Reshaping a minibinder against a DUF952 domain-containing protein

The starting design is a helical minibinder of 88 residues that rests its second and fourth helices against a DUF952 domain-containing protein from an Actinomycetes bacterium. Every structure and binding outcome here is a computer prediction, and none comes from an experiment.

Target sequence: MSNARPVDDAPHDDAPRDRATMFHMAEREEWEAAATDHAYAPGAYAAESFVHCSYREQLAGVYQRYYAGRDDLVVLEIDRKVLESLVGAALVIDEASTATGERFPHVYAPLPHAAVRVVRDLDWFR

Starting binder: MSVAELIEELERAIERGDFKEALKILLKLARKLASSDPSDEELREMIKAFKRIRKKALEKAGSDHADIVQKIIRIIRRIIQSLKRRLK

The predicted pose of the binder on its target:
Amino acid sequence: MSNARPVDDAPHDDAPRDRATMFHMAEREEWEAAATDHAYAPGAYAAESFVHCSYREQLAGVYQRYYAGRDDLVVLEIDRKVLESLVGAALVIDEASTATGERFPHVYAPLPHAAVRVVRDLDWFR
Amino acid sequence: MSVAELIEELERAIERGDFKEALKILLKLARKLASSDPSDEELREMIKAFKRIRKKALEKAGSDHADIVQKIIRIIRRIIQSLKRRLK
Repeated sequence: MSNARPVDDAPHDDAPRDRATMFHMAEREEWEAAATDHAYAPGAYAAESFVHCSYREQLAGVYQRYYAGRDDLVVLEIDRKVLESLVGAALVIDEASTATGERFPHVYAPLPHAAVRVVRDLDWFR
Repeated sequence: MSVAELIEELERAIERGDFKEALKILLKLARKLASSDPSDEELREMIKAFKRIRKKALEKAGSDHADIVQKIIRIIRRIIQSLKRRLK
């Protein structure tokens, strides 16, 4: 069923996905520069007030749309429950992308290092 | 600033149409509330205040600032839900 159909044939009714694990593609240098801080905020956070995150199945599309050809990224694997306990559940919101209408998790706070469970190389999902 | 003072500042920002400031205050409130331990009485008072502020923000929906106002309303709704869960 899932692989045999177009992506948008039933976006909200079809299948539950793992929503307990979230991901953020971070510039390696920015992530490393924040190593001694309590939390990490990408450069766009100052202007947008939120950090762009995604679910596992969205990573390939996000990479192709926004990061194609880049090798200077790491993928932050985020525990949603830990994140919500640290920043408040009210600030972790699934919202439609203005570019595609696809729904992504947005985090209206810097990402606490304690919520990042694993830092993964791009090769992990490519 | 205390939670009560931030709620008052949020309401004033909404009333004067300063939605960027309102969003900043709202995000600070959400984080401060997540680490707080208010009494049931305080929770009930805060819920009343957020409901009043949401109503004022809804009156401004459909303006030139619709996107940011809808974001504010959405976050207020989630804060109210969170506070209600803490009562029981």

On the binder's helix 2, Leu27 leans on target Tyr108, a loop residue, while Ala30 and Arg31 meet target Leu91 in a helical stretch. On helix 4, Lys71 hydrogen-bonds to target Tyr108, Arg74 forms a salt bridge with target Glu95, and Ile75 lies against target Ile93 and Tyr108. Further along that helix, Arg78 hydrogen-bonds to the target's backbone. Each round makes one edit to the best binder so far, called the parent, and is judged against it.

Problem: Binder Leu27, on helix 2, rests against target Tyr108. What does Leu27Phe do?

Solution: The variant is predicted to bind far more weakly. No reliable placement on the target emerges, so the ring's contacts are unknown. Pairing an aromatic ring with a tyrosine can be favorable, but phenylalanine is probably too large and rigid for this space.

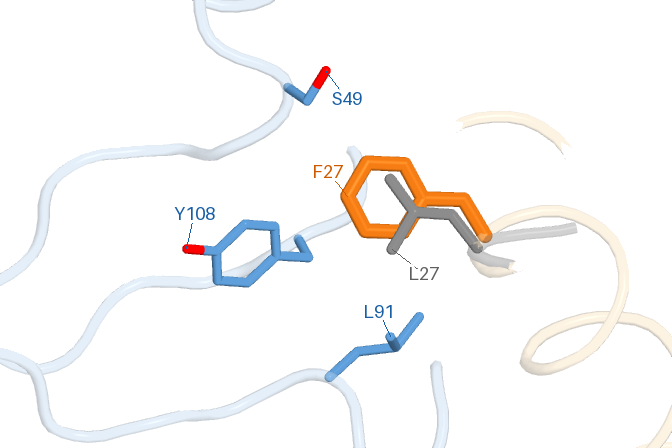
Leu27Phe overlaid on the parent's pose, with the old side chain in gray, the new one in orange, and target Ser49, Leu91 and Tyr108 in blue. Here and below, any dashes link polar atoms that lie close in one sampled model; the text follows the consensus of the predictions, so the two can differ.

Problem: Binder Arg78, on helix 4, hydrogen-bonds to the backbone of target Ala89, Ala90 and Val92 and lies against Ala90 and Ile93. How does Arg78Trp fare?

Solution: Predicted affinity falls sharply, and the binder's position becomes uncertain. Arginine's guanidinium tip can donate hydrogen bonds to several backbone carbonyls at once, an arrangement that tryptophan's bulky ring is unlikely to reproduce.

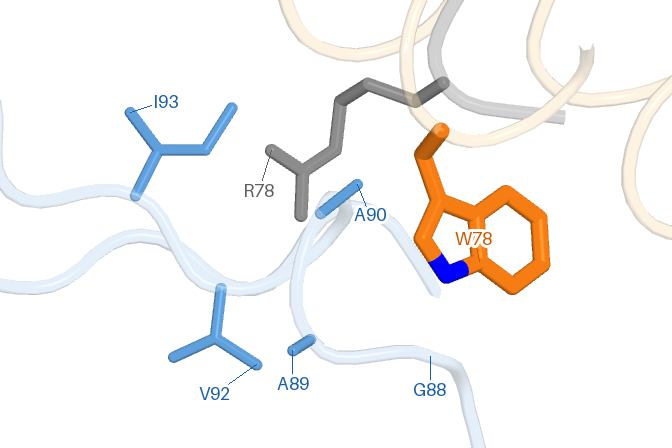
Arg78Trp beside target Gly88, Ala89, Ala90, Val92 and Ile93.

Problem: Binder Ile75, on helix 4, makes nonpolar contact with target Ile93 and Tyr108. What follows from Ile75Tyr?

Solution: This is a much poorer predicted binder, with no dependable bound structure. The position lies in the middle of the interface, where a long ring may crowd its neighbors and bury a hydroxyl without a partner.

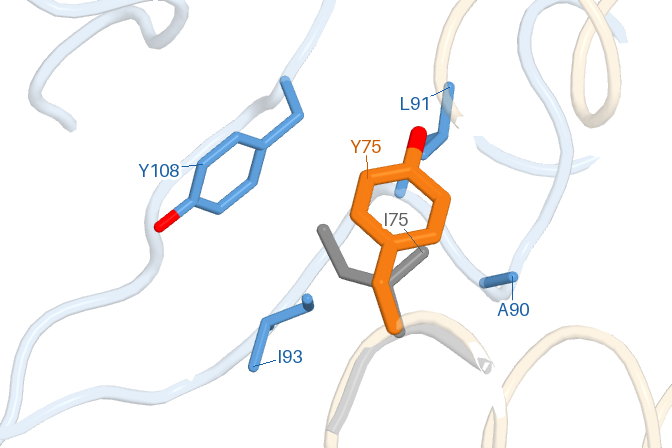
Ile75Tyr overlaid on the parent's pose, with target Ala90, Leu91, Ile93 and Tyr108.

Problem: Binder Leu23, on helix 2, only grazes target Ser49. What is the effect of Leu23Gln?

Solution: The edit is predicted to diminish binding greatly, and the complex can no longer be modelled with confidence. So faint a contact does not explain the loss. Leucine's hydrophobic side chain may help organize this edge of the binder.

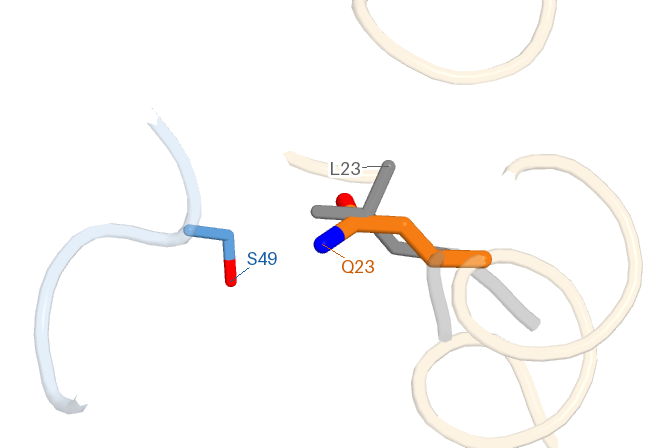
Leu23Gln next to target Ser49.

Problem: Binder Arg78 holds the backbone of target Ala89, Ala90 and Val92. What happens with Arg78Lys?

Solution: Predicted affinity falls. Lysine still lies against target Ala90 and Ile93, but the backbone hydrogen bonds are gone. Since both residues are positive, the comparison suggests that arginine's flat, forked tip supplies something that charge alone cannot.

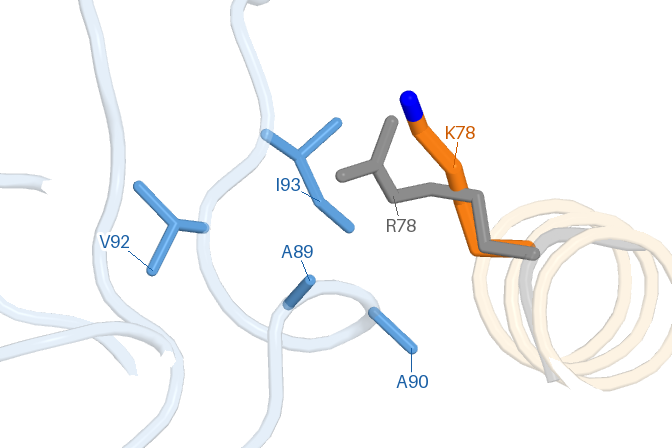
Arg78Lys with target Ala89, Ala90, Val92 and Ile93.

Problem: Binder Ala34, on helix 2, lightly brushes target Val87 and Gly88. How does Ala34Gly compare?

Solution: It is predicted to bind much more weakly, and where it would sit is unclear. Little direct contact is at stake, so a likelier cause is glycine's flexibility, which tends to destabilize helices.

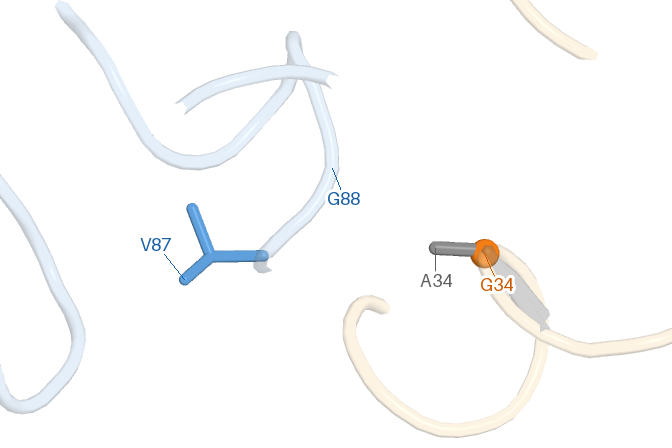
Ala34Gly overlaid on the parent's pose, near target Val87 and Gly88.

Problem: Binder Ile79, on helix 4, is just within reach of target Ala90. What comes of Ile79Val?

Solution: The variant is a better predicted binder and becomes the parent. Valine, one carbon smaller, has the same marginal contact with Ala90. Binder Arg78 now lies near target Arg80, a pairing of like charges that would not be expected to help. The contacts leave this gain unexplained.

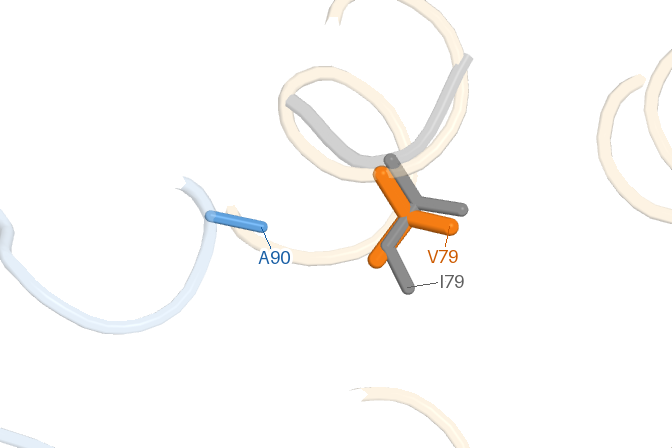
Ile79Val beside target Ala90.

Problem: In the new parent, binder Arg78 keeps its bonds to the target backbone while sitting near target Arg80. What does Arg78Tyr do?

Solution: Predicted affinity falls steeply. Tyrosine rests on target Ala90 and Ile93 and removes the like-charge pairing, but makes none of the backbone hydrogen bonds. Those bonds appear to be worth far more than any relief from repulsion.

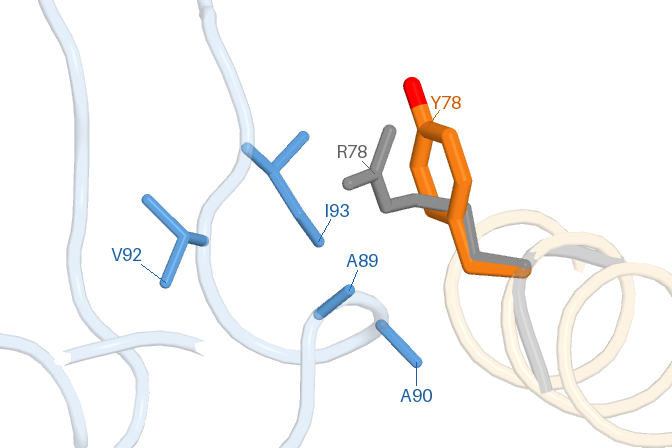
Arg78Tyr with target Ala89, Ala90, Val92 and Ile93.

Problem: Binder Leu23 sits at the rim of the interface, skimming target Ser49. How does Leu23Lys fare?

Solution: The result is a far poorer predicted binder. Lysine makes only glancing contact with target Glu48 and Ser49, with no salt bridge to the glutamate. Taken with the glutamine result, this suggests that the position favors a nonpolar side chain despite its polar neighbors.

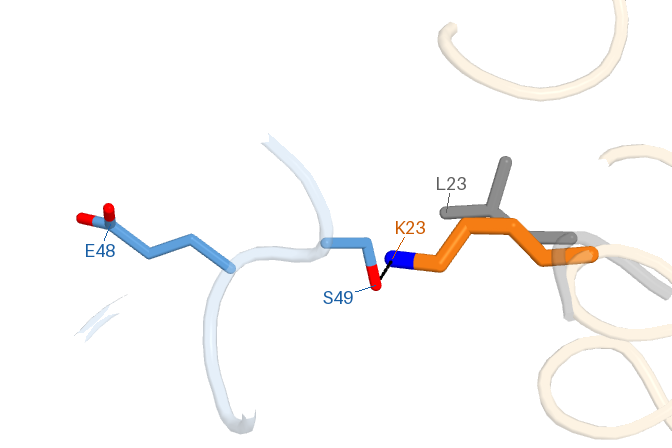
Leu23Lys near target Glu48 and Ser49.

Problem: Binder Arg31, on helix 2, lies against target Leu91. What follows from Arg31Leu?

Solution: Predicted affinity rises, and the edit joins Ile79Val in the parent. Leucine settles against target Val87, as does binder Ala34, and binder Arg78 is no longer close to target Arg80. This hydrophobic patch of the target probably suits a compact nonpolar residue better than a long, charged one.

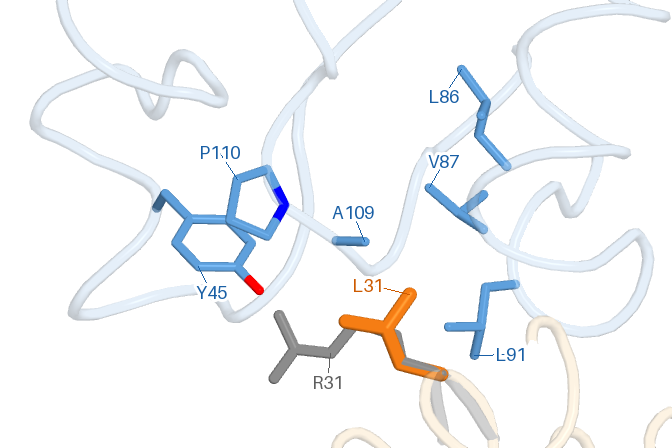
Arg31Leu among target Tyr45, Leu86, Val87, Leu91, Ala109 and Pro110.

Problem: Binder Ala30, on helix 2, sits against target Leu91. What is the effect of Ala30Phe?

Solution: The edit is predicted to diminish binding severely, leaving no trustworthy docked arrangement. Alanine's small methyl group probably lets the helix approach Leu91 closely, whereas a phenyl ring would wedge the surfaces apart.

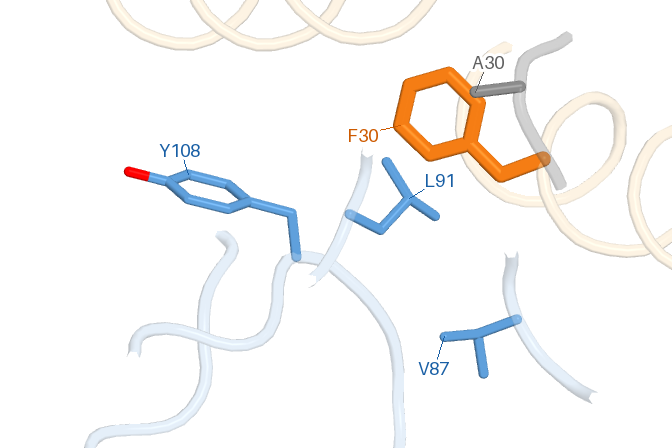
Ala30Phe with target Val87, Leu91 and Tyr108.

Problem: With Leu31 and Val79 in the parent, binder Arg78 still bonds to the backbone of target Ala89, Ala90 and Val92. What does Arg78Lys do in this setting?

Solution: Once again, it is predicted to bind more weakly. Lysine keeps the contact with target Ala90 and Ile93 and loses the hydrogen bonds. The same result in two different parents strengthens the case that arginine's geometry matters.

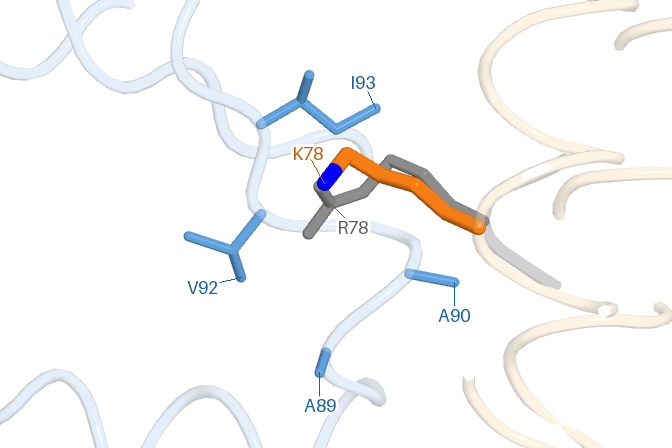
Arg78Lys alongside target Ala89, Ala90, Val92 and Ile93.

Problem: Binder Arg85, near the end of helix 4, scarcely reaches target Ala89. How does Arg85Lys compare?

Solution: Predicted affinity is about the same, so the parent keeps arginine. Lysine has no lasting contact with the target. The swap that is costly at position 78 makes little difference here, presumably because this arginine has little to give up.

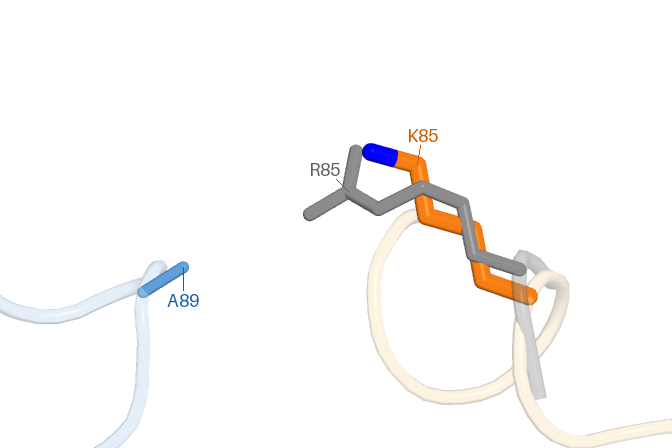
Arg85Lys near target Ala89.

Problem: Binder Ala30 meets target Leu91. What happens with Ala30Met, which brings a flexible, unbranched side chain?

Solution: Methionine makes a much poorer predicted binder, one that cannot be placed reliably. Its ability to bend apparently does not make up for its extra volume.

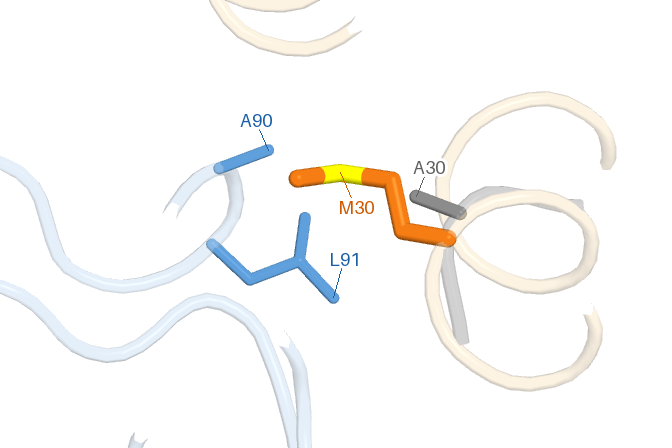
Ala30Met overlaid on the parent's pose, with target Ala90 and Leu91.

Problem: Binder Arg85 has only its faint contact with target Ala89. What comes of Arg85Gly?

Solution: Predicted binding is essentially unchanged, and the edit is not carried forward. Glycine makes no persistent target contact, which supports the idea that this side chain contributes little. Glycine may be easier to tolerate here than at position 34 because the chain is about to end.

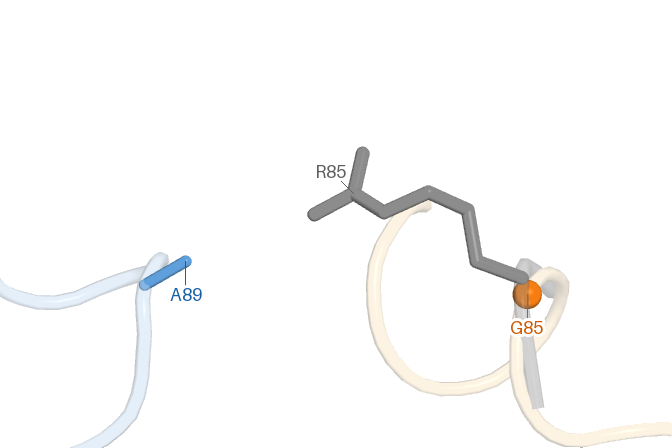
Arg85Gly near target Ala89.

Problem: Binder Ala30 is in contact with the nonpolar target Leu91. How does Ala30Leu fare?

Solution: Predicted affinity falls a long way, and no well-defined complex emerges. Phenylalanine, methionine and leucine are all hydrophobic but differ in shape, so their shared outcome points to size as the likely limit.

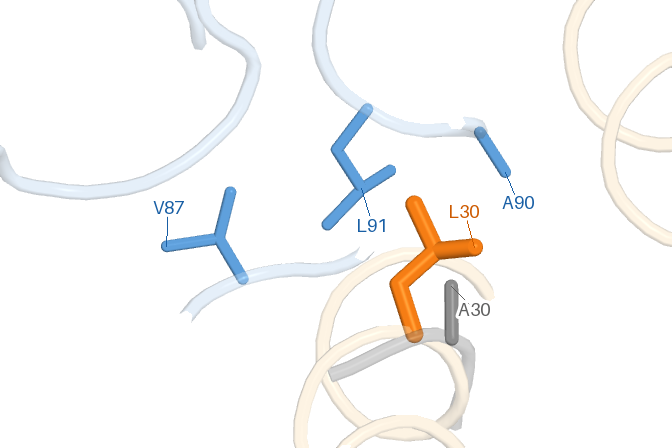
Ala30Leu overlaid on the parent's pose, with target Val87, Ala90 and Leu91.

Problem: Binder Leu27 leans on target Tyr108. What does Leu27Ile do?

Solution: This variant is predicted to bind more tightly and becomes the parent. Isoleucine keeps target Tyr108 and also reaches Ser49 and Leu91. Elsewhere, binder Leu23 closes in on target Ser49, binder Leu31 gains target Leu91, and binder Lys71 forms a salt bridge with target Glu95, while binder Ala34 loses its packing against target Val87. Moving the branch nearer the backbone, without phenylalanine's added bulk, seems to let both helices seat more snugly.

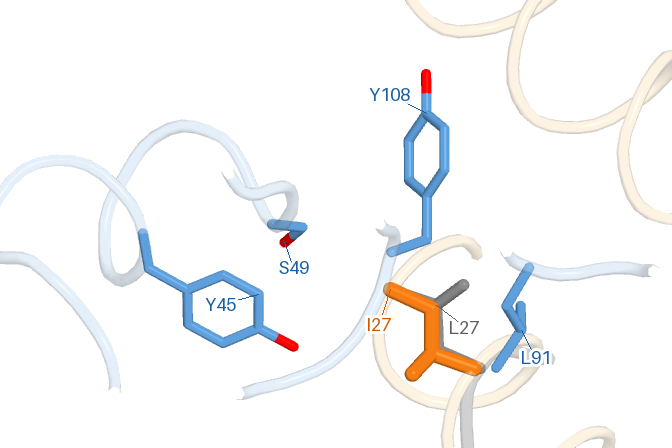
Leu27Ile among target Tyr45, Ser49, Leu91 and Tyr108.

The best design overall carries Leu27Ile, Arg31Leu and Ile79Val. It is a far better predicted binder than the starting design, and its interface is modelled with confidence.

Final binder: MSVAELIEELERAIERGDFKEALKILIKLALKLASSDPSDEELREMIKAFKRIRKKALEKAGSDHADIVQKIIRIIRRVIQSLKRRLK

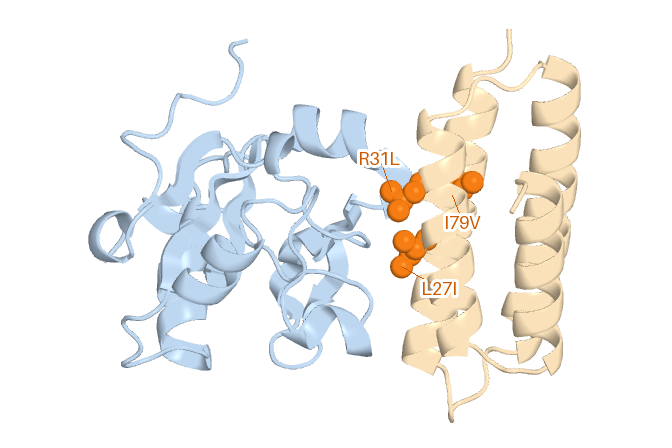
The whole final complex, with the target in pale blue, the binder in pale orange, and the side chains that differ from the start as orange spheres.

On the binder's helix 2, the predictions favor a closely fitted nonpolar face: Leu23 against target Ser49, Ile27 among target Ser49, Leu91 and Tyr108, a small Ala30 against target Leu91, and Leu31 over target Val87 and Leu91. On helix 4, they favor an aliphatic Ile75, which ends up against target Leu91 and Tyr108, flanked by positive residues. Binder Lys71 and Arg74 both pair with target Glu95, and Lys71 also hydrogen-bonds to target Tyr108, though no round tests either position. Binder Arg78 grips the backbone of target Ala89, Ala90 and Val92, and no replacement tried matches it. Valine is preferred to isoleucine at binder position 79 for unclear reasons, while position 85 appears tolerant.

The predictions argue against aromatic rings at binder positions 27 and 75, bulky residues at 30, polar or charged ones at 23, glycine at 34, and giving up the arginine at 78, even for lysine.